Researcher: A glutamate on a helix of our target, a PbsX family transcriptional regulator from Cupriavidus, sits right against the CDR-H2 loop of an antibody Fv.

The target sequence is: MGFASALPMTLRENFGGALRTVRRFRKAPQEALDVVSSRTYVSSLERGLKSPTLDKIDSLAEALNVHPLTLVALTYLRSRTRSEQRAILEKVRSQLEELSKFEKKQRTEP

The starting Fv is: VH: QVQLQESGPGLVKPSQTLSLTCSFSGFSLSKYGPAAGWIRQPSGKGLEWLAHIGRYGVKQYNPSLKSRLTISKDTSKNQVSLKITSVTAADTAVYFCAHINSSFDAYDYWGQGTLVTVSS VL: DIQMTQSTSSLSASVGDRVTITCRASQSIGRSLNWYQQKPGKAVKLLIYYASNLQSGVPSRFSGSGSGTDYTLTISSLQQEDFATYFCQQNSGFSWTFGQGTKLEIK

Computed backbone of the complex, before any changes:
Amino acid sequence: MGFASALPMTLRENFGGALRTVRRFRKAPQEALDVVSSRTYVSSLERGLKSPTLDKIDSLAEALNVHPLTLVALTYLRSRTRSEQRAILEKVRSQLEELSKFEKKQRTEP
Amino acid sequence: QVQLQESGPGLVKPSQTLSLTCSFSGFSLSKYGPAAGWIRQPSGKGLEWLAHIGRYGVKQYNPSLKSRLTISKDTSKNQVSLKITSVTAADTAVYFCAHINSSFDAYDYWGQGTLVTVSS
Amino acid sequence: DIQMTQSTSSLSASVGDRVTITCRASQSIGRSLNWYQQKPGKAVKLLIYYASNLQSGVPSRFSGSGSGTDYTLTISSLQQEDFATYFCQQNSGFSWTFGQGTKLEIK
Repeated sequence: MGFASALPMTLRENFGGALRTVRRFRKAPQEALDVVSSRTYVSSLERGLKSPTLDKIDSLAEALNVHPLTLVALTYLRSRTRSEQRAILEKVRSQLEELSKFEKKQRTEP
Repeated sequence: QVQLQESGPGLVKPSQTLSLTCSFSGFSLSKYGPAAGWIRQPSGKGLEWLAHIGRYGVKQYNPSLKSRLTISKDTSKNQVSLKITSVTAADTAVYFCAHINSSFDAYDYWGQGTLVTVSS
Repeated sequence: DIQMTQSTSSLSASVGDRVTITCRASQSIGRSLNWYQQKPGKAVKLLIYYASNLQSGVPSRFSGSGSGTDYTLTISSLQQEDFATYFCQQNSGFSWTFGQGTKLEIK
């Protein structure tokens, strides 16, 4: 790649961007997140300075009225083209189907 | 299965505070407790959403009623409560509580409802 | 707030009929729409979530469709027990709002 000046995006930075995007999409006042997290912690997340726990992702999603998987998916998808996003989401769907079949077979096999 | 039961006063005088409690059973206790909402229906009319509270305590209120409503949750008792201040005859309705399925955001189980009449 | 409109307040139909009930949102809500059934003296029952997914225990004659602003609930062959009032409800916004209801009556 010939773009030597581009900064690499960490997973934490992508999550921070995803969180900010969803918050703006919802036009949520900052107070909406206060019940589940301090403003300092939310600011740290949006700046890519912290990694959230699964419980924190779940509670932030509740406050923003989105599915927690939307936050996680956007974290991985926001740097991708629409074609790549569709391919990634189809891969996830297919793998979940395979895992569901695998779990069903485990319950019926000694 | 989740079972819900509303408890309320039946009769409330105008200007008083209406207090309702929804008790959950058939549900495993968690440190977060149930997610639930309150919906009312005046006689011969449709359903009016009042408020809901999520598993993590995030509250949402019907904007037209917000100044009069308080939703709360007692996780140790597996209960969700609603208060409506300064009631009038317009608050006469059947009041339902309903469980929120957080996986797809729907009221998947409802109580039978409790009638509250505001009368002097 | 997002307003939900069920333009038909009452429908008459016979057992065996195919029935369609409509619901319209005041703005795009994608597929964030649920359908409920209410019968007098009974608890309200969830039928359809996320526009088209059938709730467990609901008969397969019920189906939902739509995306954006226009949604339908369809009963493919009406049964005696299906006479009830049907409500749509959106969960796209912070306020979860209901349509006015459509009462399905025996002809």

How do they meet?

Modeller: All structures and binding changes here are computed predictions, with nothing measured at the bench. Numbering is sequential along each chain; H: and L: mark the binder's heavy and light chains, and target residues have no prefix.

That glutamate is E62, and it hydrogen-bonds to the backbone of H:R55, H:Y56 and H:V58. Nearby, the backbone of CDR-L3 hydrogen-bonds to R26 and N65.

Researcher: L:N91, in CDR-L3, only brushes N65. What does L:N91G do?

Modeller: The modelled interface is essentially unchanged, and the starting design remains the parent, the best so far on which each mutant is built. Glycine also brushes N65, which suggests that the asparagine side chain contributes little.

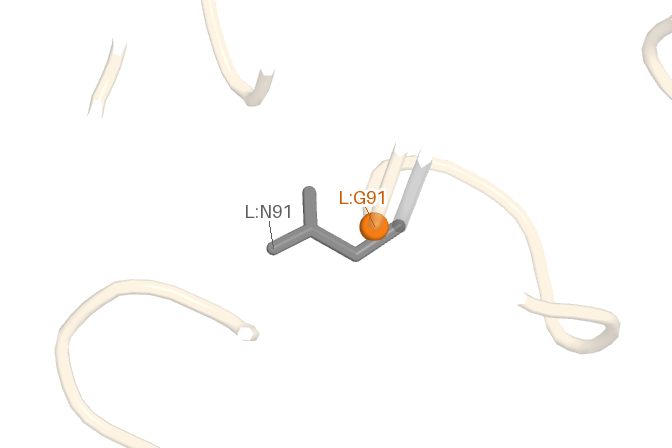
L:N91G, with no target residue near enough to draw; close-ups show old side chains in gray, new ones in orange and target residues in blue. The close-ups each come from a single predicted structure, whose polar contacts are dashed; the text follows the consensus of the predictions, so the two can differ.

Researcher: H:G57, in CDR-H2, makes faint contact with V35 and E62. How does H:G57I fare?

Modeller: It is far less likely to bind, by the model, so the parent stays. The mutant cannot be placed reliably on the target, leaving no contacts to interpret. A branched side chain may crowd the loop or disfavor a backbone shape that glycine allows.

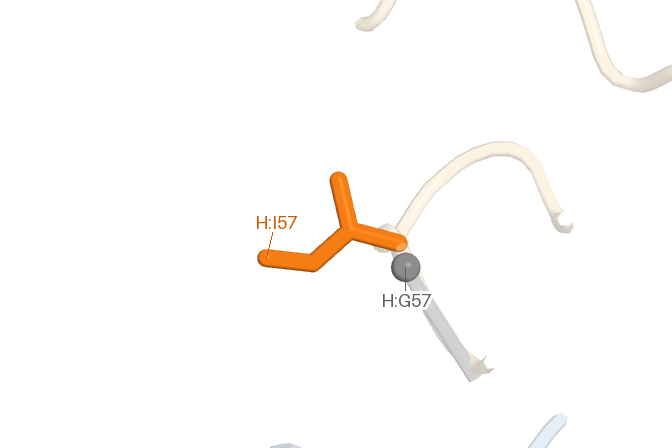
H:G57I, with no target residue near enough to draw.

Researcher: H:G54, in the same loop, just grazes E62. What about H:G54S?

Modeller: The modelled interface deteriorates sharply, and the mutation is dropped. No dependable arrangement of the complex emerges, so contacts cannot explain why such a small addition costs so much.

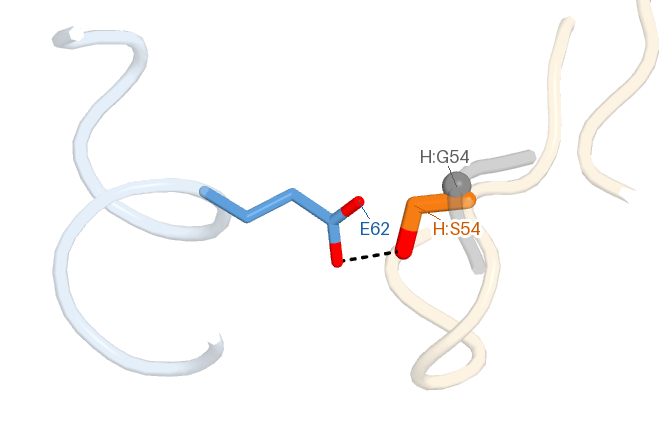
H:G54S beside target E62.

Researcher: Take H:G54E + H:Y56F. The glycine grazes E62, while the tyrosine lies against D58, S59 and E62, hydrogen-bonding to D58 by its side chain and E62 by its backbone.

Modeller: This mutant is much less likely to bind, by the model, and is set aside. Its position on the target is uncertain. Glutamate could be repelled by E62, and phenylalanine lacks the hydroxyl for D58, but their effects cannot be separated.

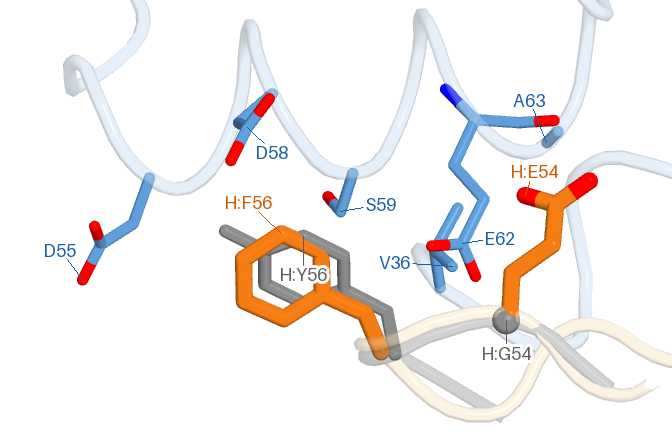
H:G54E + H:Y56F laid onto the parent's pose, with target V36, D55, D58, S59, E62 and A63.

Researcher: H:Y56E + L:F94M replaces that same tyrosine along with a CDR-L3 phenylalanine that rests against R26, L64 and N65. What happens?

Modeller: The modelled interface deteriorates severely, so the parent stands. Again there is no trustworthy placement. Both aromatic rings are gone, and a negative charge near D58 and E62 is plausibly unfavorable, though either mutation could be responsible.

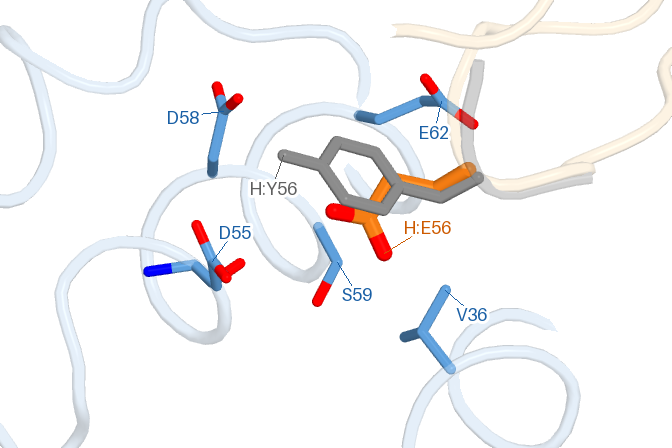
H:Y56E laid onto the parent's pose, with target V36, D55, D58, S59 and E62.

Researcher: H:D105, in CDR-H3, has no consistent contact with the target. What comes of H:D105F?

Modeller: The modelled interface improves, and this mutant becomes the parent. The phenylalanine lies against N65, V66 and H67 in a target loop. Its broad ring probably covers surface that the short, charged aspartate leaves exposed to water.

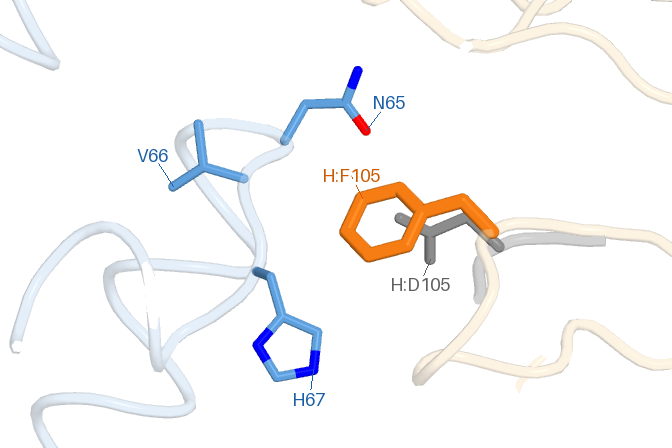
H:D105F with target N65, V66 and H67.

Researcher: And L:F94N, replacing the ring that meets R26, L64 and N65?

Modeller: That mutant is less likely to bind, by the model, and is not kept. Asparagine only skims N65, and H:F105 loses its own packing against N65. A small polar group apparently cannot cover the same patch, and the original ring may also help seat CDR-H3.

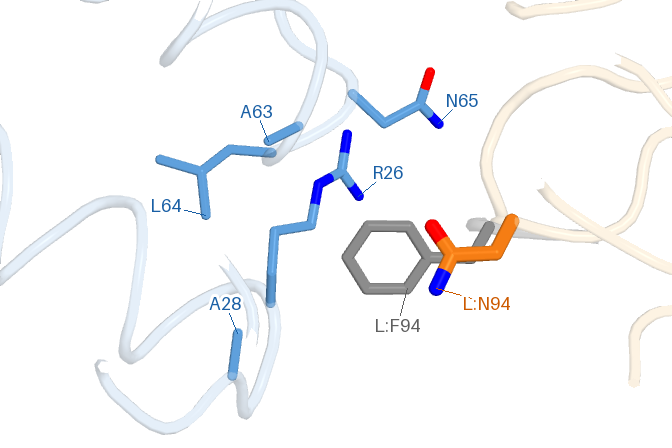
L:F94N with target R26, A28, A63, L64 and N65.

Researcher: L:S92, in CDR-L3, hydrogen-bonds through its backbone to R26 and N65. What does L:S92W do?

Modeller: It makes the Fv more likely to bind, by the model, and joins H:D105F in the parent. The backbone bonds persist, and tryptophan now leans against F25. The likely gain is aromatic packing added without disturbing those bonds.

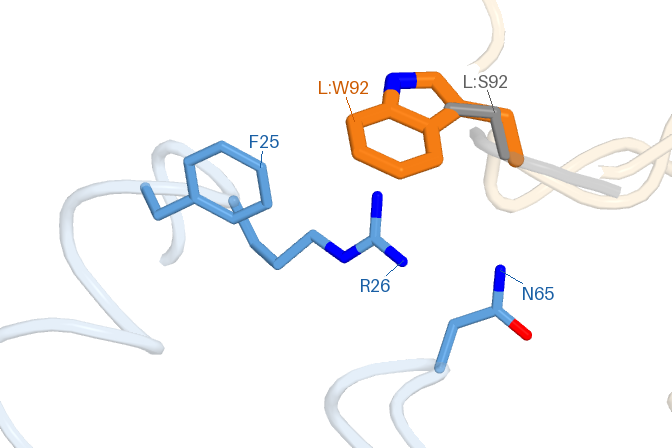
L:S92W with target F25, R26 and N65.

Researcher: H:F105 covers N65, V66 and H67, and L:F94 covers R26, L64 and N65. How does H:F105M + L:F94H compare?

Modeller: The modelled interface deteriorates, so both phenylalanines stay. Methionine retains packing only with N65, and histidine only with L64. A flexible chain and a smaller, more polar ring seem to fill these sites less well, though their shares of the loss are unknown.

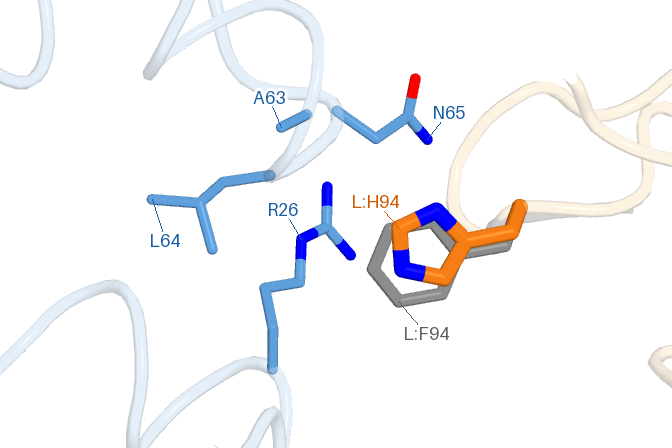
L:F94H with target R26, A63, L64 and N65.

Researcher: L:G30, in CDR-L1, makes no lasting contact. What about L:G30R?

Modeller: The mutant is about as likely to bind as the parent, by the model, and is not carried forward. Arginine finds no stable partner either, so its charge presumably has little to act on.

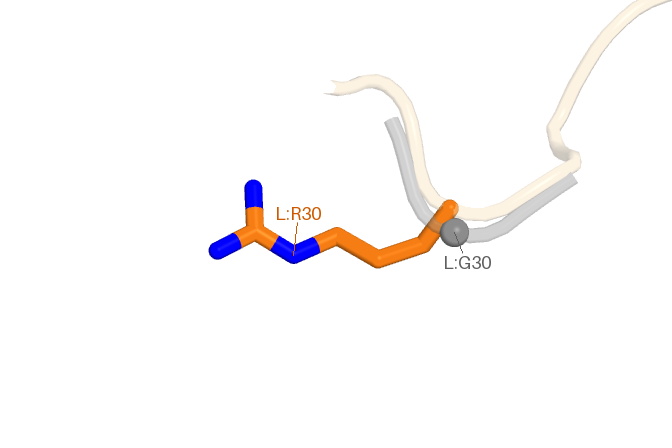
L:G30R, with no target residue near enough to draw.

Researcher: H:Y32, in CDR-H1, hydrogen-bonds to D55, and H:G54 still grazes E62. What is the result of H:Y32L + H:G54K?

Modeller: The modelled interface improves, and both mutations enter the parent. Leucine gives up the D55 bond and has no regular contact. Lysine lies along E62 and hydrogen-bonds to its backbone and to N65. Elsewhere, H:V58 gains packing with A32, L:F94 with A28, and framework residue H:K66 forms a salt bridge with E31.

A long, positive side chain plausibly suits this acidic helix, and its fit argues against simple crowding as the trouble with serine. Still, neither mutation is seen alone, so lysine cannot take sole credit.

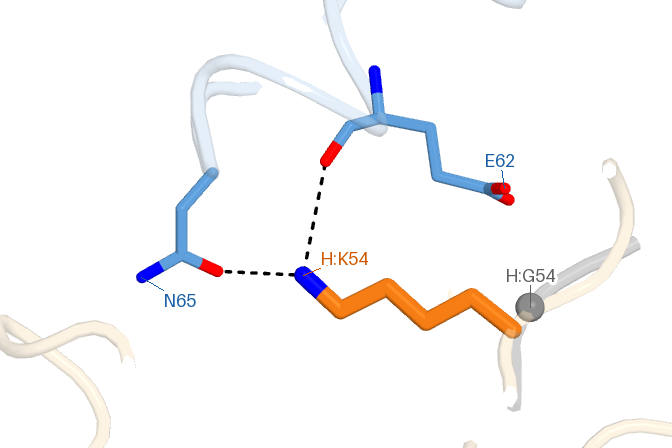
H:G54K with target E62 and N65.

Researcher: H:Y56 still spans D58, S59 and E62, with its hydroxyl bonded to D58. How does H:Y56N fare?

Modeller: It is far less likely to bind, by the model, and the tyrosine stays. Asparagine hydrogen-bonds to E62 and the backbone of S59, but loses D58, while H:V58 no longer packs against V35 or E62. The new polar bonds apparently cannot replace the ring's reach and its support of neighboring contacts.

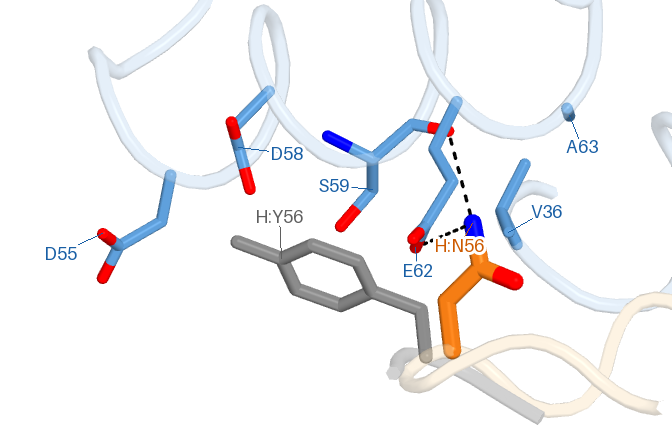
H:Y56N with target V36, D55, D58, S59, E62 and A63.

Researcher: Consider H:Y56N + H:F105L, changing that tyrosine together with the ring on N65, V66 and H67.

Modeller: The modelled interface deteriorates greatly, and neither is kept. Asparagine contacts V36, S59 and E62 but misses D58, and leucine scarcely reaches N65. H:R55 loses its backbone bond to E62, and H:V58 its packing with A32 and E62. Both patches appear to suffer, although H:Y56N alone already causes a large loss.

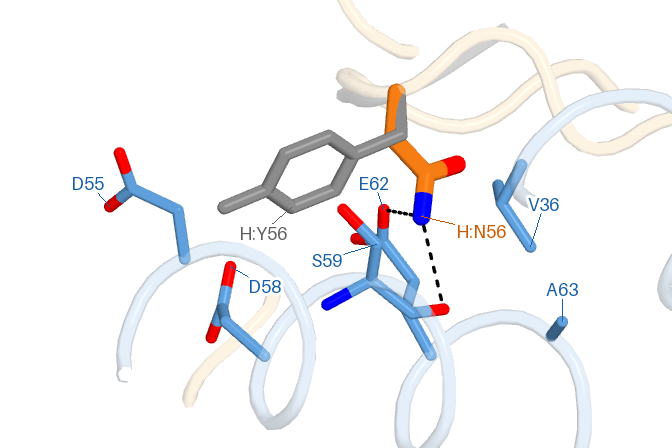
H:Y56N in the double mutant, with target V36, D55, D58, S59, E62 and A63.

Researcher: H:K54 bonds to N65 and the E62 backbone, and H:G57 lightly meets V35 and E62. What does H:K54S + H:G57F do?

Modeller: The Fv becomes much less likely to bind, by the model, so the parent is retained. Serine touches and hydrogen-bonds to E62 but misses N65, and phenylalanine merely brushes V35. H:V58 loses packing with A32 and E62, and the H:K66 salt bridge to E31 disappears. Shortening the lysine, enlarging the glycine, or both may shift the loop.

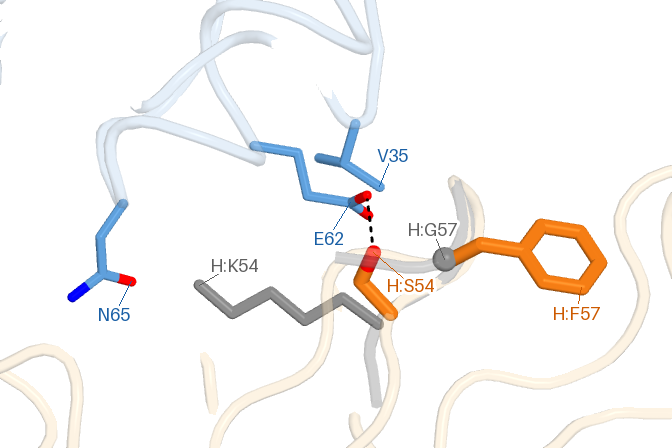
H:K54S + H:G57F with target V35, E62 and N65.

Researcher: What about H:Y56V, putting a small hydrophobic residue where tyrosine meets D58, S59 and E62?

Modeller: The modelled interface deteriorates steeply, and the mutation is dropped. Valine sits against V36, S59 and E62 and keeps the backbone bond to E62. However, D58 is lost, as is the packing of H:V58 with A32, V35 and E62. Like asparagine, valine seems too short for the site.

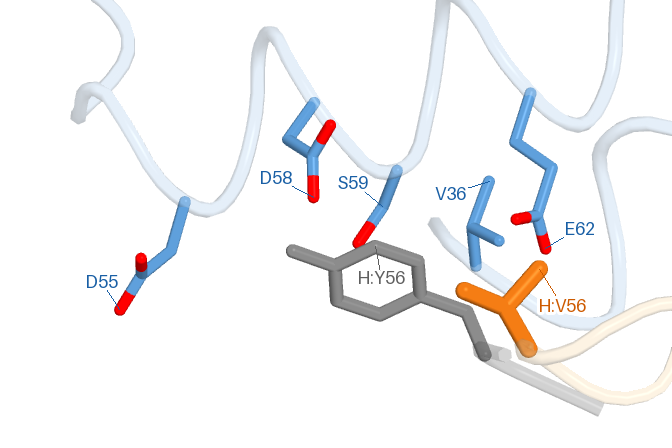
H:Y56V with target V36, D55, D58, S59 and E62.

Researcher: H:G57 skims V35 and E62, and L:W96, in CDR-L3, skims N65. What happens with H:G57M + L:W96Q?

Modeller: This mutant is less likely to bind, by the model, and the parent stays. Methionine only grazes V35, and glutamine has no persistent contact. H:R55 gains packing with E62, but H:K54 loses its bond to N65, H:Y56 its backbone bond to E62, and H:V58 its contact with A32. Replacing the glycine may distort CDR-H2, though the light-chain mutation could contribute.

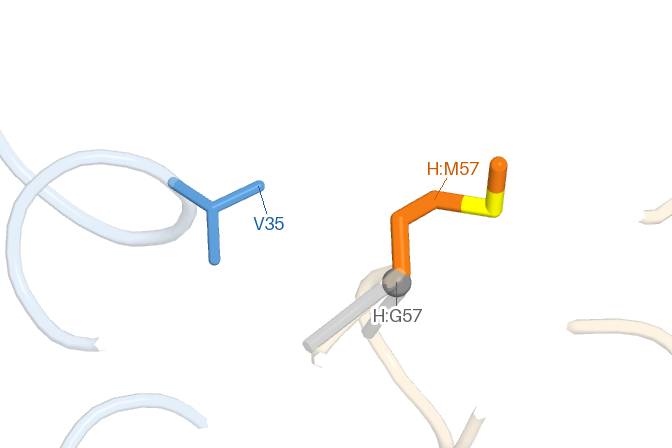
H:G57M with target V35.

Researcher: Which design comes out best overall?

Modeller: The one carrying H:Y32L + H:G54K + H:D105F + L:S92W. It is far more likely to bind than the starting Fv, by the model, and its interface is predicted with confidence.

Its sequence is: VH: QVQLQESGPGLVKPSQTLSLTCSFSGFSLSKLGPAAGWIRQPSGKGLEWLAHIKRYGVKQYNPSLKSRLTISKDTSKNQVSLKITSVTAADTAVYFCAHINSSFFAYDYWGQGTLVTVSS VL: DIQMTQSTSSLSASVGDRVTITCRASQSIGRSLNWYQQKPGKAVKLLIYYASNLQSGVPSRFSGSGSGTDYTLTISSLQQEDFATYFCQQNWGFSWTFGQGTKLEIK

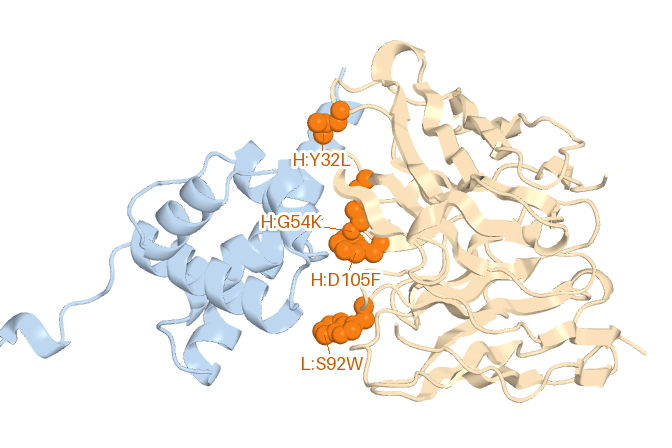
The whole final complex, with the target in pale blue, the binder in pale orange and side chains that differ from the start as orange spheres.

Researcher: So what does this target want from a binder?

Modeller: Along the acidic helix, the predictions favor tyrosine at H:56 to span D58, S59 and E62, with positive side chains beside it. In the best design, H:R55 forms salt bridges with D58 and E62, and H:K54, which arrives together with H:L32, links E62 to N65. The compact, hydrophobic H:V58 fits against A32, V35, E62 and A63, while H:K66 pairs with E31.

Around N65, they favor large aromatics: phenylalanine at H:105 against N65, V66 and H67, tryptophan at L:92 against F25, and phenylalanine at L:94 among R26, A28, P29, L64 and N65. The backbone bonds from CDR-H2 to E62 and from CDR-L3 to R26 and N65 accompany all this packing.

The predictions argue against shrinking H:Y56, putting serine at H:54, or making L:F94 small and polar. Glycine is best left at H:57, since every mutant replacing it fares worse. On evidence from paired mutations only, they also disfavor glutamate at H:54 or H:56 and removing the ring from H:F105.